Side-chain changes in a nanobody against an Amycolatopsis tyrosine-protein phosphatase

The site on this Amycolatopsis tyrosine-protein phosphatase posed a problem of mixed chemistry. Its helices and loops placed aromatic and aliphatic side chains among aspartates, glutamates and arginines, so a binder had to cover nonpolar surface without burying charged groups that lacked a partner. All structures and binding effects described here were computed, and none was measured in the laboratory.

Target sequence: MDRSRWVDWEGFFNARDLGGLPTRDGRVTRFGAFFRSAQPGFVTEAGWAAARAAGLRTVVDLRNAEEIREEAPPREITRLEIPLDDQEDAEFWRHIKENGLDGSPLYYRPFLARKANRCAALITALARAEPGVLFHCGAGRDRAGLTTLLVLSLAGVPAETIAEDYELSTRALVPLFARLGEPDQGPMIAVMLARHGTTARAAILATLGEFDARALLLEAGVEEADLDSIRDRLVA

Starting nanobody sequence: QLQLVESGGGLVQAGGSMRLSCAASGTFRIYSMGWHRQAPGKQRELVAKISDDGTKYDDSVKGRFTISRDNTKNTVYLQMNSLKVEDTAVYYCAAVTFGPGFRIYWGQGTQVTVSS

The two are predicted to dock like this:
């Protein structure tokens, strides 16, 4: 039987292992190396204990400081704050909003083009963190999705598989939105994507078309050894 | 980015009324706004929420609390009537943005104390 990518750690939402995915060179990504999830604000003591027992050692928080209100994880788990957005660049984010690129992977291309230094800092932190690394944002869909896109690209995971992984978040977020008392954003996101003549899957595939994550990150200043470390943890 | 500025709060007698306000500013698109509260030793819980889809209230405050918004100022209000001692808590403004994906931003919180 195949090992499940879904973790069963109490209070984690939209949470899964990046293991068990095929690579273009015929390998399979290793379980326990990297995880992704939504915000940990509902994680219980039992949930943290289960995560730690599964080998989680480092949590990387991609959120802006104003999004954080919960208590830190147990002392045995290292927490790193690596805000991805560069939210101080108001001109960039106004452009994203005004062009309807917000709320979906449509912002990934302009973000990669203009914020490669933020991606470099993030990838460097992931490479150097004590293994058993979970990265998260608010929903675990878009900032965590971009992070997943970069990490899986470095491991040689095909673009279709990366897009399928992104799509898992749609259903996996239903329990989180219910817990928060929020309506599901999915329908509105679909309308915005349709106005651009696309889908989330197609937008991910377009982002990955002729995309070289290694070259992008090297040019942005990531050390070759750090890129190799991420790849080797997933496929060695 | 998004910043939330809360005002109101303080001490009030049981049966009294109080009004909280929360103004949002920033470049991210706001999807919903509302309040959560946390009493000592308890989990944070939703109190009231307003979005384009309407309003939602916790059962414990229905008929006593009213959430409203000022469409011109990105500001929401919580009118709290018929206050009870069990309403004593820190009240946090929350805003959900529709920026690049889902974000929930929190205010710093304001203390509401209901004395018997």
């Amino acid at each position: 039987m195949d090992r499940s990518r879904w973790v069963d750690w109490e209070g984690f939402f939209n949470a899964r292992d990046l293991g068990g995915l095929p690579t273009r060179d015929g390998r399979v990504t290793r379980f326990g190396a990297f995880f992704r999830s939504a915000q940990p604000g509902f994680v219980t003591e039992a949930g943290w204990a289960a995560a730690r027992a599964a080998g989680l050692r480092t949590v990387v928080d991609l959120r802006n400081a104003e999004e954080i209100r919960e208590e830190a994880p147990p002392r045995e788990i290292t927490r790193l704050e690596i805000p991805l957005d560069d939210q101080e660049d108001a001109e960039f984010w106004r452009h994203i909003k005004e062009n309807g690129l917000d709320g979906s992977p449509l912002y990934y291309r302009p973000f990669l083009a203009r914020k490669a230094n933020r991606c470099a800092a993030l990838i460097t932190a992931l490479a150097r963190a004590e293994p058993g690394v979970l990265f998260h944002c608010g929903a675990g869909r878009d900032r965590a999705g971009l992070t997943t896109l970069l990490v899986l690209s470095l491991a040689g995971v095909p673009a279709e598989t990366i897009a399928e992984d992104y799509e898992l978040s749609t259903r996996a977020l239903v329990p989180l939105f219910a817990r928060l008392g929020e309506p599901d954003q999915g329908p509105m996101i679909a309308v915005m994507l349709a106005r651009h003549g696309t889908t989330a899957r197609a937008a991910i595939l377009a982002t990955l078309g002729e995309f070289d994550a290694r070259a992008l990150l090297l040019e942005a200043g990531v050390e070759e050894a750090d890129l190799d470390s991420i790849r080797d943890r997933l496929v060695a | 980015q998004l910043q939330l500025v809360e005002s109101g709060g303080g001490l009030v007698q049981a049966g009294g009324s109080m009004r909280l306000s929360c103004a949002a500013s920033g470049t991210f698109r706001i999807y919903s706004m509302g309040w959560h509260r946390q009493a000592p030793g308890k989990q944070r819980e939703l109190v009231a929420k307003i979005s384009d889809d309407g309003t939602k209230y916790d059962d414990s405050v229905k008929g006593r609390f009213t959430i409203s918004r000022d469409n011109t100022k990105n500001t929401v209000y919580l009118q709290m009537n018929s206050l009870k001692v069990e309403d004593t808590a820190v009240y946090y403004c929350a805003a959900v943005t529709f920026g690049p994906g889902f974000r929930i931003y929190w205010g710093q919180g304001t203390q509401v104390t209901v004395s018997s």

Residues were numbered sequentially along each chain, with no antibody numbering scheme. In the starting model, the binder's third complementarity-determining region (CDR3) supplied much of the interface, with further contacts from CDR1, CDR2 and the framework. Each trial made one change to the current lead, the best design up to that point, and was compared with it.

Following F98L in CDR3, the complex showed essentially unchanged predicted binding. The binder's F98 had rested against target Q185, M188, I189 and M192, a largely nonpolar patch. Leucine gave up that packing, and its backbone formed a hydrogen bond with the backbone of target G103. The gain may have offset the loss, and the starting design remained the current lead.

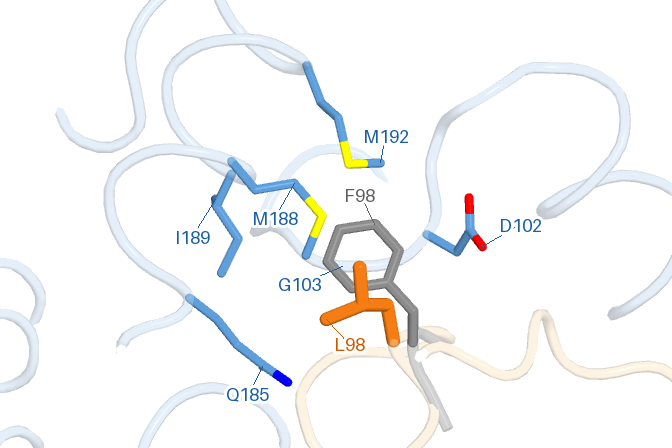
Binder change F98L beside target G103, Q185, M188, I189 and M192, with the old side chain in gray, the new one in orange and target residues in blue. Throughout, dashed lines are the polar contacts of just the one model drawn; only those that persist from model to model count as bonds in the text.

F98Y strengthened predicted binding to the target. Of the patch that phenylalanine had covered, tyrosine retained only target M188, and the binder's Y31 lost its own contact with that methionine. A hydroxyl can make an aromatic ring more comfortable at a partly exposed position, but the contacts did not explain the improvement. F98Y was carried forward.

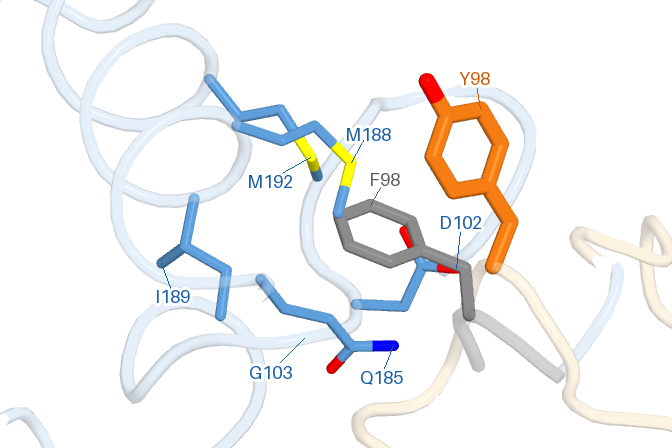
Binder change F98Y with target Q185, M188, I189 and M192.

Carrying F102Y in CDR3, the nanobody was predicted to be a far weaker binder than the current lead. Its F102 had sat among target A139, F177, L180 and Q185. Tyrosine kept F177 and L180 but met G138 in place of A139 and Q185, while binder K49 and V96 stopped packing against target E182. This mostly nonpolar pocket probably accommodated the added hydroxyl poorly, and phenylalanine was retained.

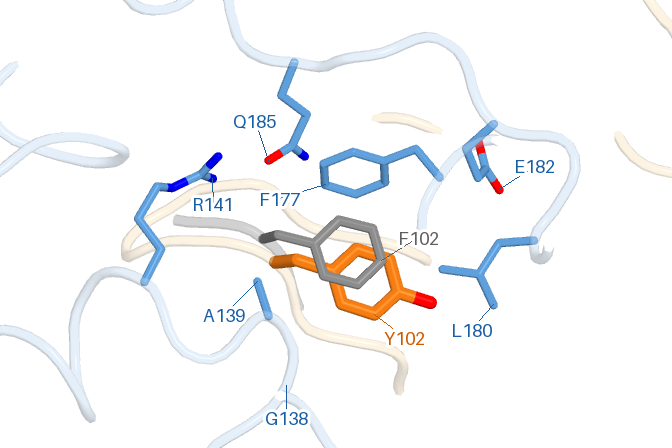
Binder change F102Y among target G138, A139, F177, L180 and Q185.

With G101L in CDR3, modelled binding was about the same. The glycine had only grazed target D102, G103, R141, D142 and Q185. Leucine packed against D102, G103 and D142, and the backbone of the neighboring binder residue P100 gained hydrogen bonds to target R141 and Q185. The cost of placing a nonpolar group beside aspartates may have cancelled the benefit of the added contacts. The change was not kept.

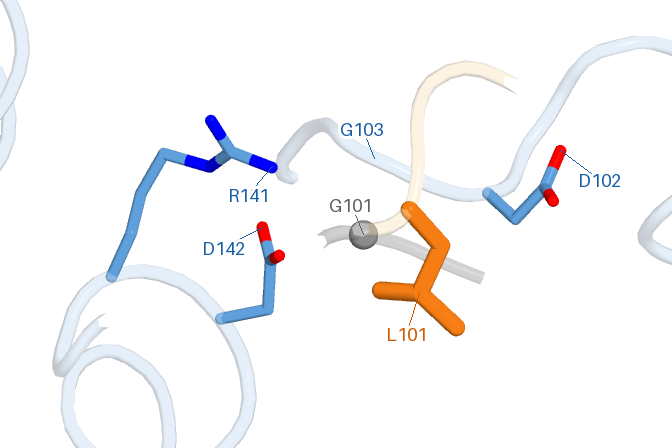
Binder change G101L near target D102, G103, R141 and D142.

After R29N in CDR1, the complex showed no appreciable difference in computed binding. Although binder R29 had formed a salt bridge with target D102 in the starting model, in the current lead it merely brushed target K97, and asparagine did the same. There was apparently little to lose by removing the charge in this pose. Arginine stayed.

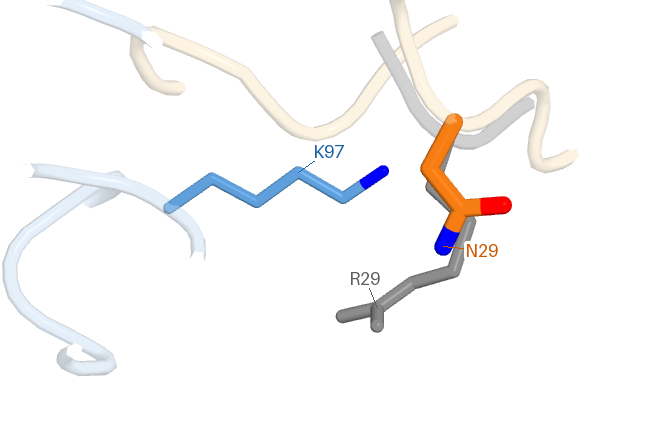
Binder change R29N next to target K97.

S32H, also in CDR1, weakened predicted binding. Serine had formed a hydrogen bond with target E182, and histidine kept such a bond while also packing against the glutamate. However, binder K49 and V96 lost their packing on E182, which suggested that the larger ring had crowded its neighbors away from a shared partner. The change was discarded.

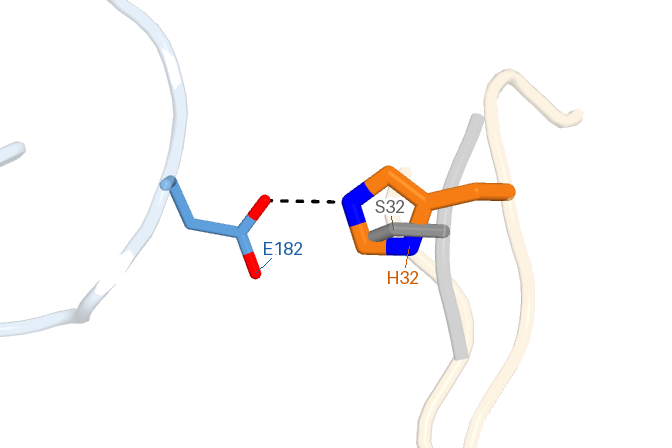
Binder change S32H next to target E182.

Carrying R103Q in CDR3, the nanobody was expected to bind more strongly than the current lead. The arginine had formed a salt bridge with target D85, but it had also lain against target R143, bringing like charges together. Glutamine formed hydrogen bonds with target D85 and E67 and packed against E67 and R143. A neutral amide plausibly suited this cluster of opposite charges because it could engage the carboxylates without repelling the arginine. In CDR1, binder T27 also gained contact with target A90, and binder F28 with target Q87 and W93. R103Q joined F98Y in the current lead.

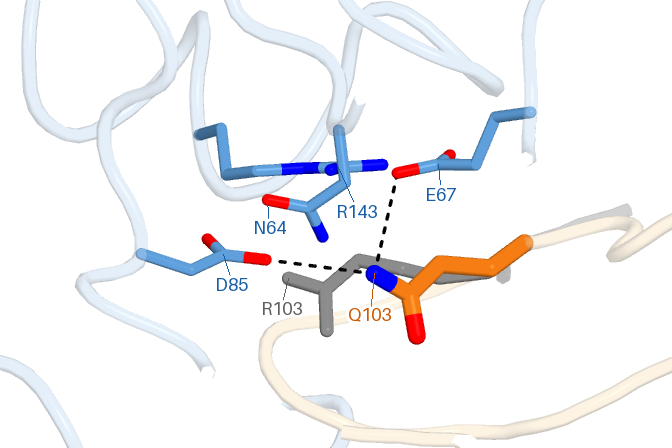
Binder change R103Q among target N64, E67, D85 and R143.

With P100R in CDR3, predicted binding suffered severely. Proline had fitted against target D85, W93, Y107 and R143. Arginine made a salt bridge with D85 and still touched W93, but it lost Y107 and R143, and binder T27, F28 and R29 each gave up a contact. The new ion pair evidently could not replace the compact ring, which may also have held the loop in shape. Proline was retained.

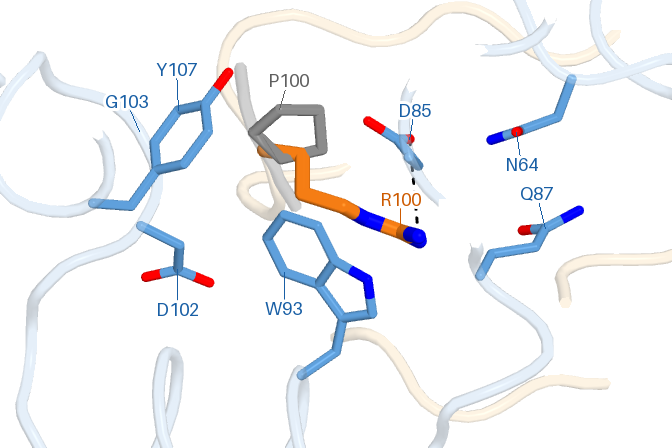
Binder change P100R with target D85, Q87, W93 and Y107.

Following F102N, the complex showed greatly impaired predicted binding. Phenylalanine had filled the pocket formed by target A139, F177, L180 and Q185, with its backbone hydrogen-bonded to target R143. The asparagine variant could not be placed reliably, so its contacts were unknown. A small polar amide was presumably a poor substitute for a large nonpolar ring, and the change was dropped.

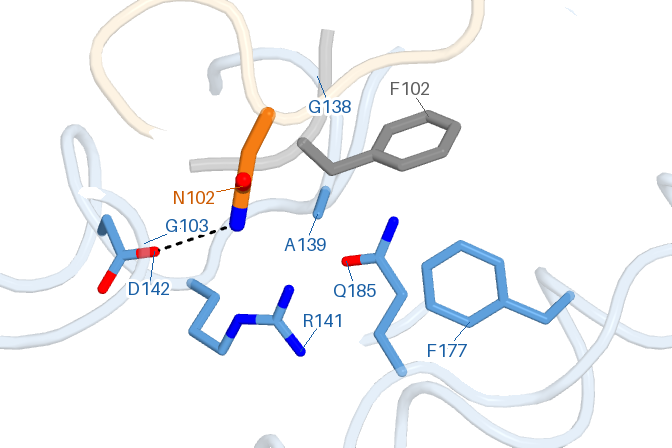
Binder change F102N with target G138, A139, F177 and Q185.

F28L in CDR1 sharply weakened modelled binding. The phenylalanine had lain against target Q87 and W93, whereas leucine found no consistent partner on the target. Nearby, binder T27 lost target A90, and binder R29 lost its hydrogen bond to the backbone of target K97. The aromatic ring probably helped seat this stretch of CDR1 against the helix bearing W93. Phenylalanine stayed in the current lead.

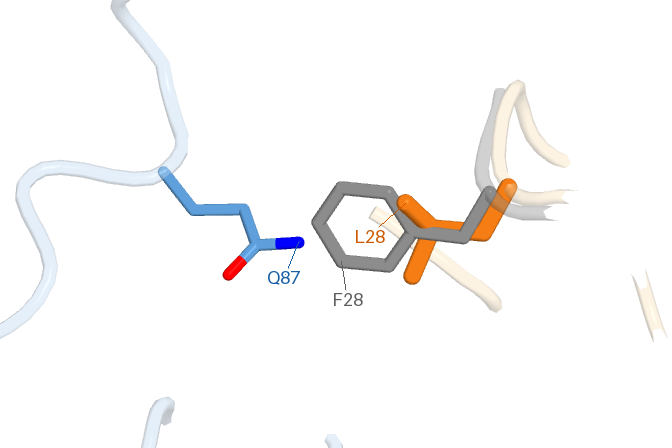
Binder change F28L near target Q87, with the old binder superimposed on the new pose.

Bearing Y105H in CDR3, the nanobody was predicted to be a weaker binder than the current lead. Tyrosine had made hydrogen bonds to target N64 and Q87 while packing against E66 and E67, and histidine kept only the contact with E66. The hydrogen bonds from binder Q103 to target E67 and between the backbones of binder W106 and target E66 also disappeared. Histidine was likely too short to span this polar surface, and it was not adopted.

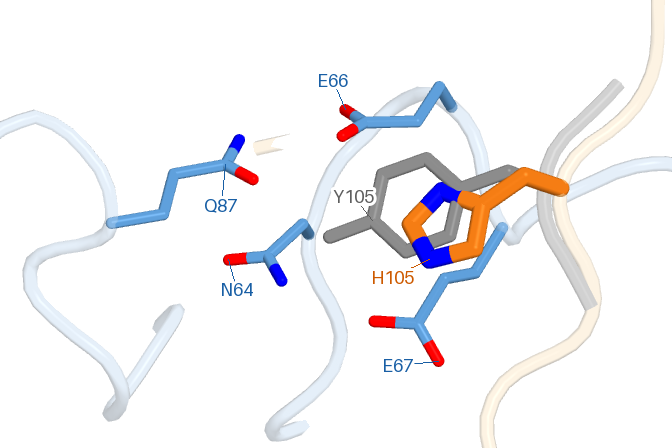
Binder change Y105H among target N64, E66, E67 and Q87.

With F102I, computed binding fell steeply. Isoleucine still touched target A139, F177 and Q185, but it lacked phenylalanine's contact with L180 and the backbone hydrogen bond to R143. Binder Q103 and Y105 also lost hydrogen bonds to target E67 and Q87, respectively. Nonpolar character alone thus seemed insufficient, perhaps because a short branched chain could not fill the space of a flat ring. The change was rejected.

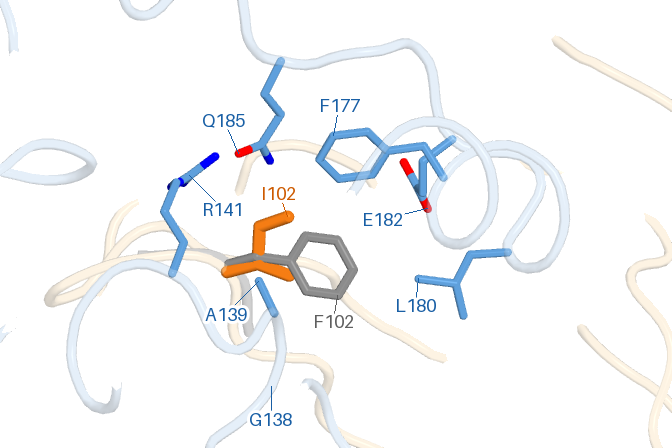
Binder change F102I with target A139, F177, L180 and Q185.

Following Y98N, the complex showed poorer predicted binding. In the current lead, the tyrosine lay against target G103, Q185 and M188. Asparagine kept G103 and formed a hydrogen bond with Q185, but it no longer reached M188. Since leucine had roughly matched phenylalanine here and tyrosine had surpassed it, the position may have favored a large ring combined with a polar tip over either feature alone. Tyrosine was kept.

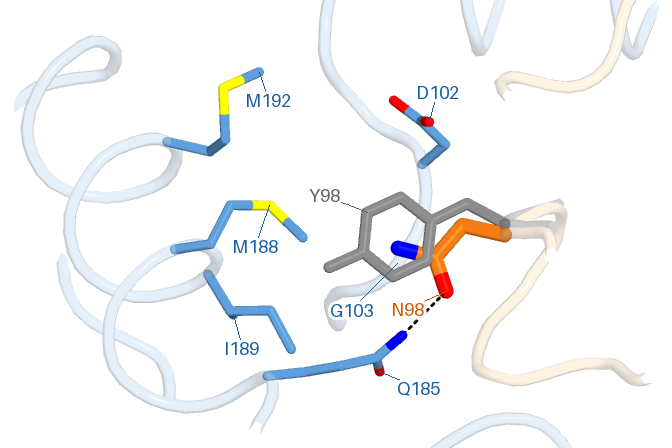
Binder change Y98N beside target G103, Q185 and M188.

G101Y greatly weakened predicted binding to the target. Where glycine had made only glancing contact with target G103 and D142, tyrosine formed hydrogen bonds with target D85 and R143 and packed against Y107, D142 and R143. At the same time, binder T27 and F28 lost their hold on target A90, Q87 and W93. Leucine had been tolerated here in an earlier lead, so some room appeared to exist, but the longer, rigid ring may have fitted only by displacing CDR1. Glycine remained.

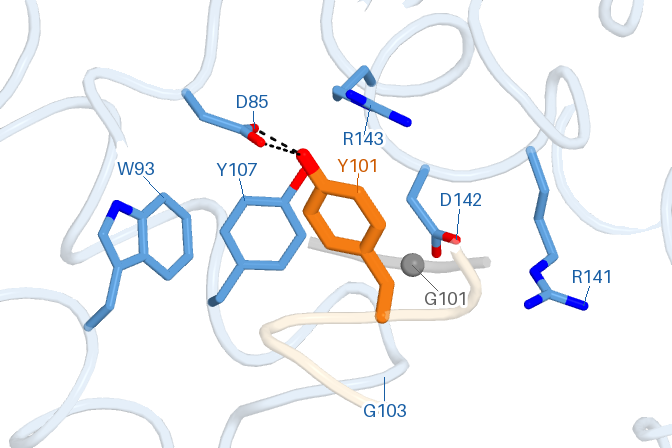
Binder change G101Y among target D85, W93, Y107, D142 and R143.

Carrying F102L, the nanobody was expected to bind far more weakly than the current lead. Leucine reached target A139 and F177 but lost L180, Q185 and the backbone hydrogen bond to R143. As with isoleucine, an aliphatic side chain apparently filled the pocket incompletely, and the change was not kept.

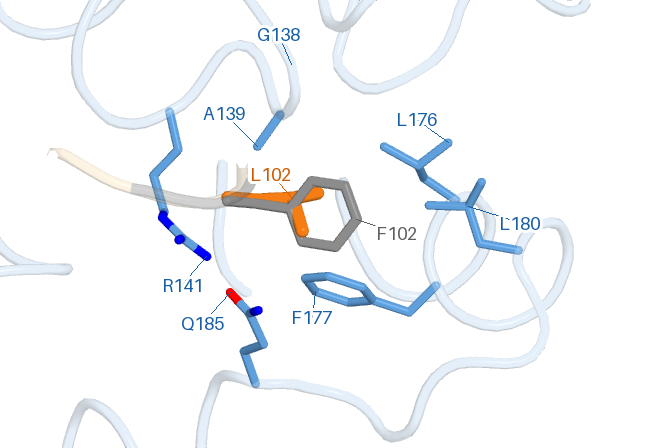
Binder change F102L with target A139, F177, L180 and Q185.

The best design overall was F98Y/R103Q. It was predicted to bind far better than the starting nanobody, although its interface was modelled with only moderate confidence.

Final nanobody sequence: QLQLVESGGGLVQAGGSMRLSCAASGTFRIYSMGWHRQAPGKQRELVAKISDDGTKYDDSVKGRFTISRDNTKNTVYLQMNSLKVEDTAVYYCAAVTYGPGFQIYWGQGTQVTVSS

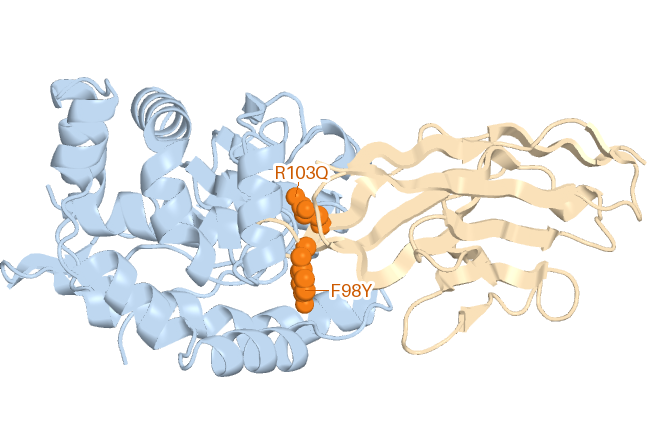
The whole final complex, with the target in pale blue, the binder in pale orange and the side chains changed by F98Y/R103Q as orange spheres.

Taken together, the predictions favored an interface carried by CDR3 and supported by CDR1. At binder position 102 they favored phenylalanine, in the pocket of target A139, F177, L180 and Q185, where tyrosine, asparagine, isoleucine and leucine all fared far worse. They also favored proline at binder position 100 against target W93 and Y107, and an aromatic ring at position 28 against target Q87 and W93. Tyrosine was preferred at binder position 98, beside target M188, and at 105, within hydrogen-bonding reach of target N64 and Q87. At binder position 103, a neutral hydrogen-bonding side chain was preferred among target E67, D85 and R143.

The predictions argued against a positive charge beside target R143, against shrinking the binder's contacting aromatic rings, and against adding a ring at binder position 32 or 101. New salt bridges and hydrogen bonds brought no predicted benefit where they came at the expense of the packing between CDR1 and the target.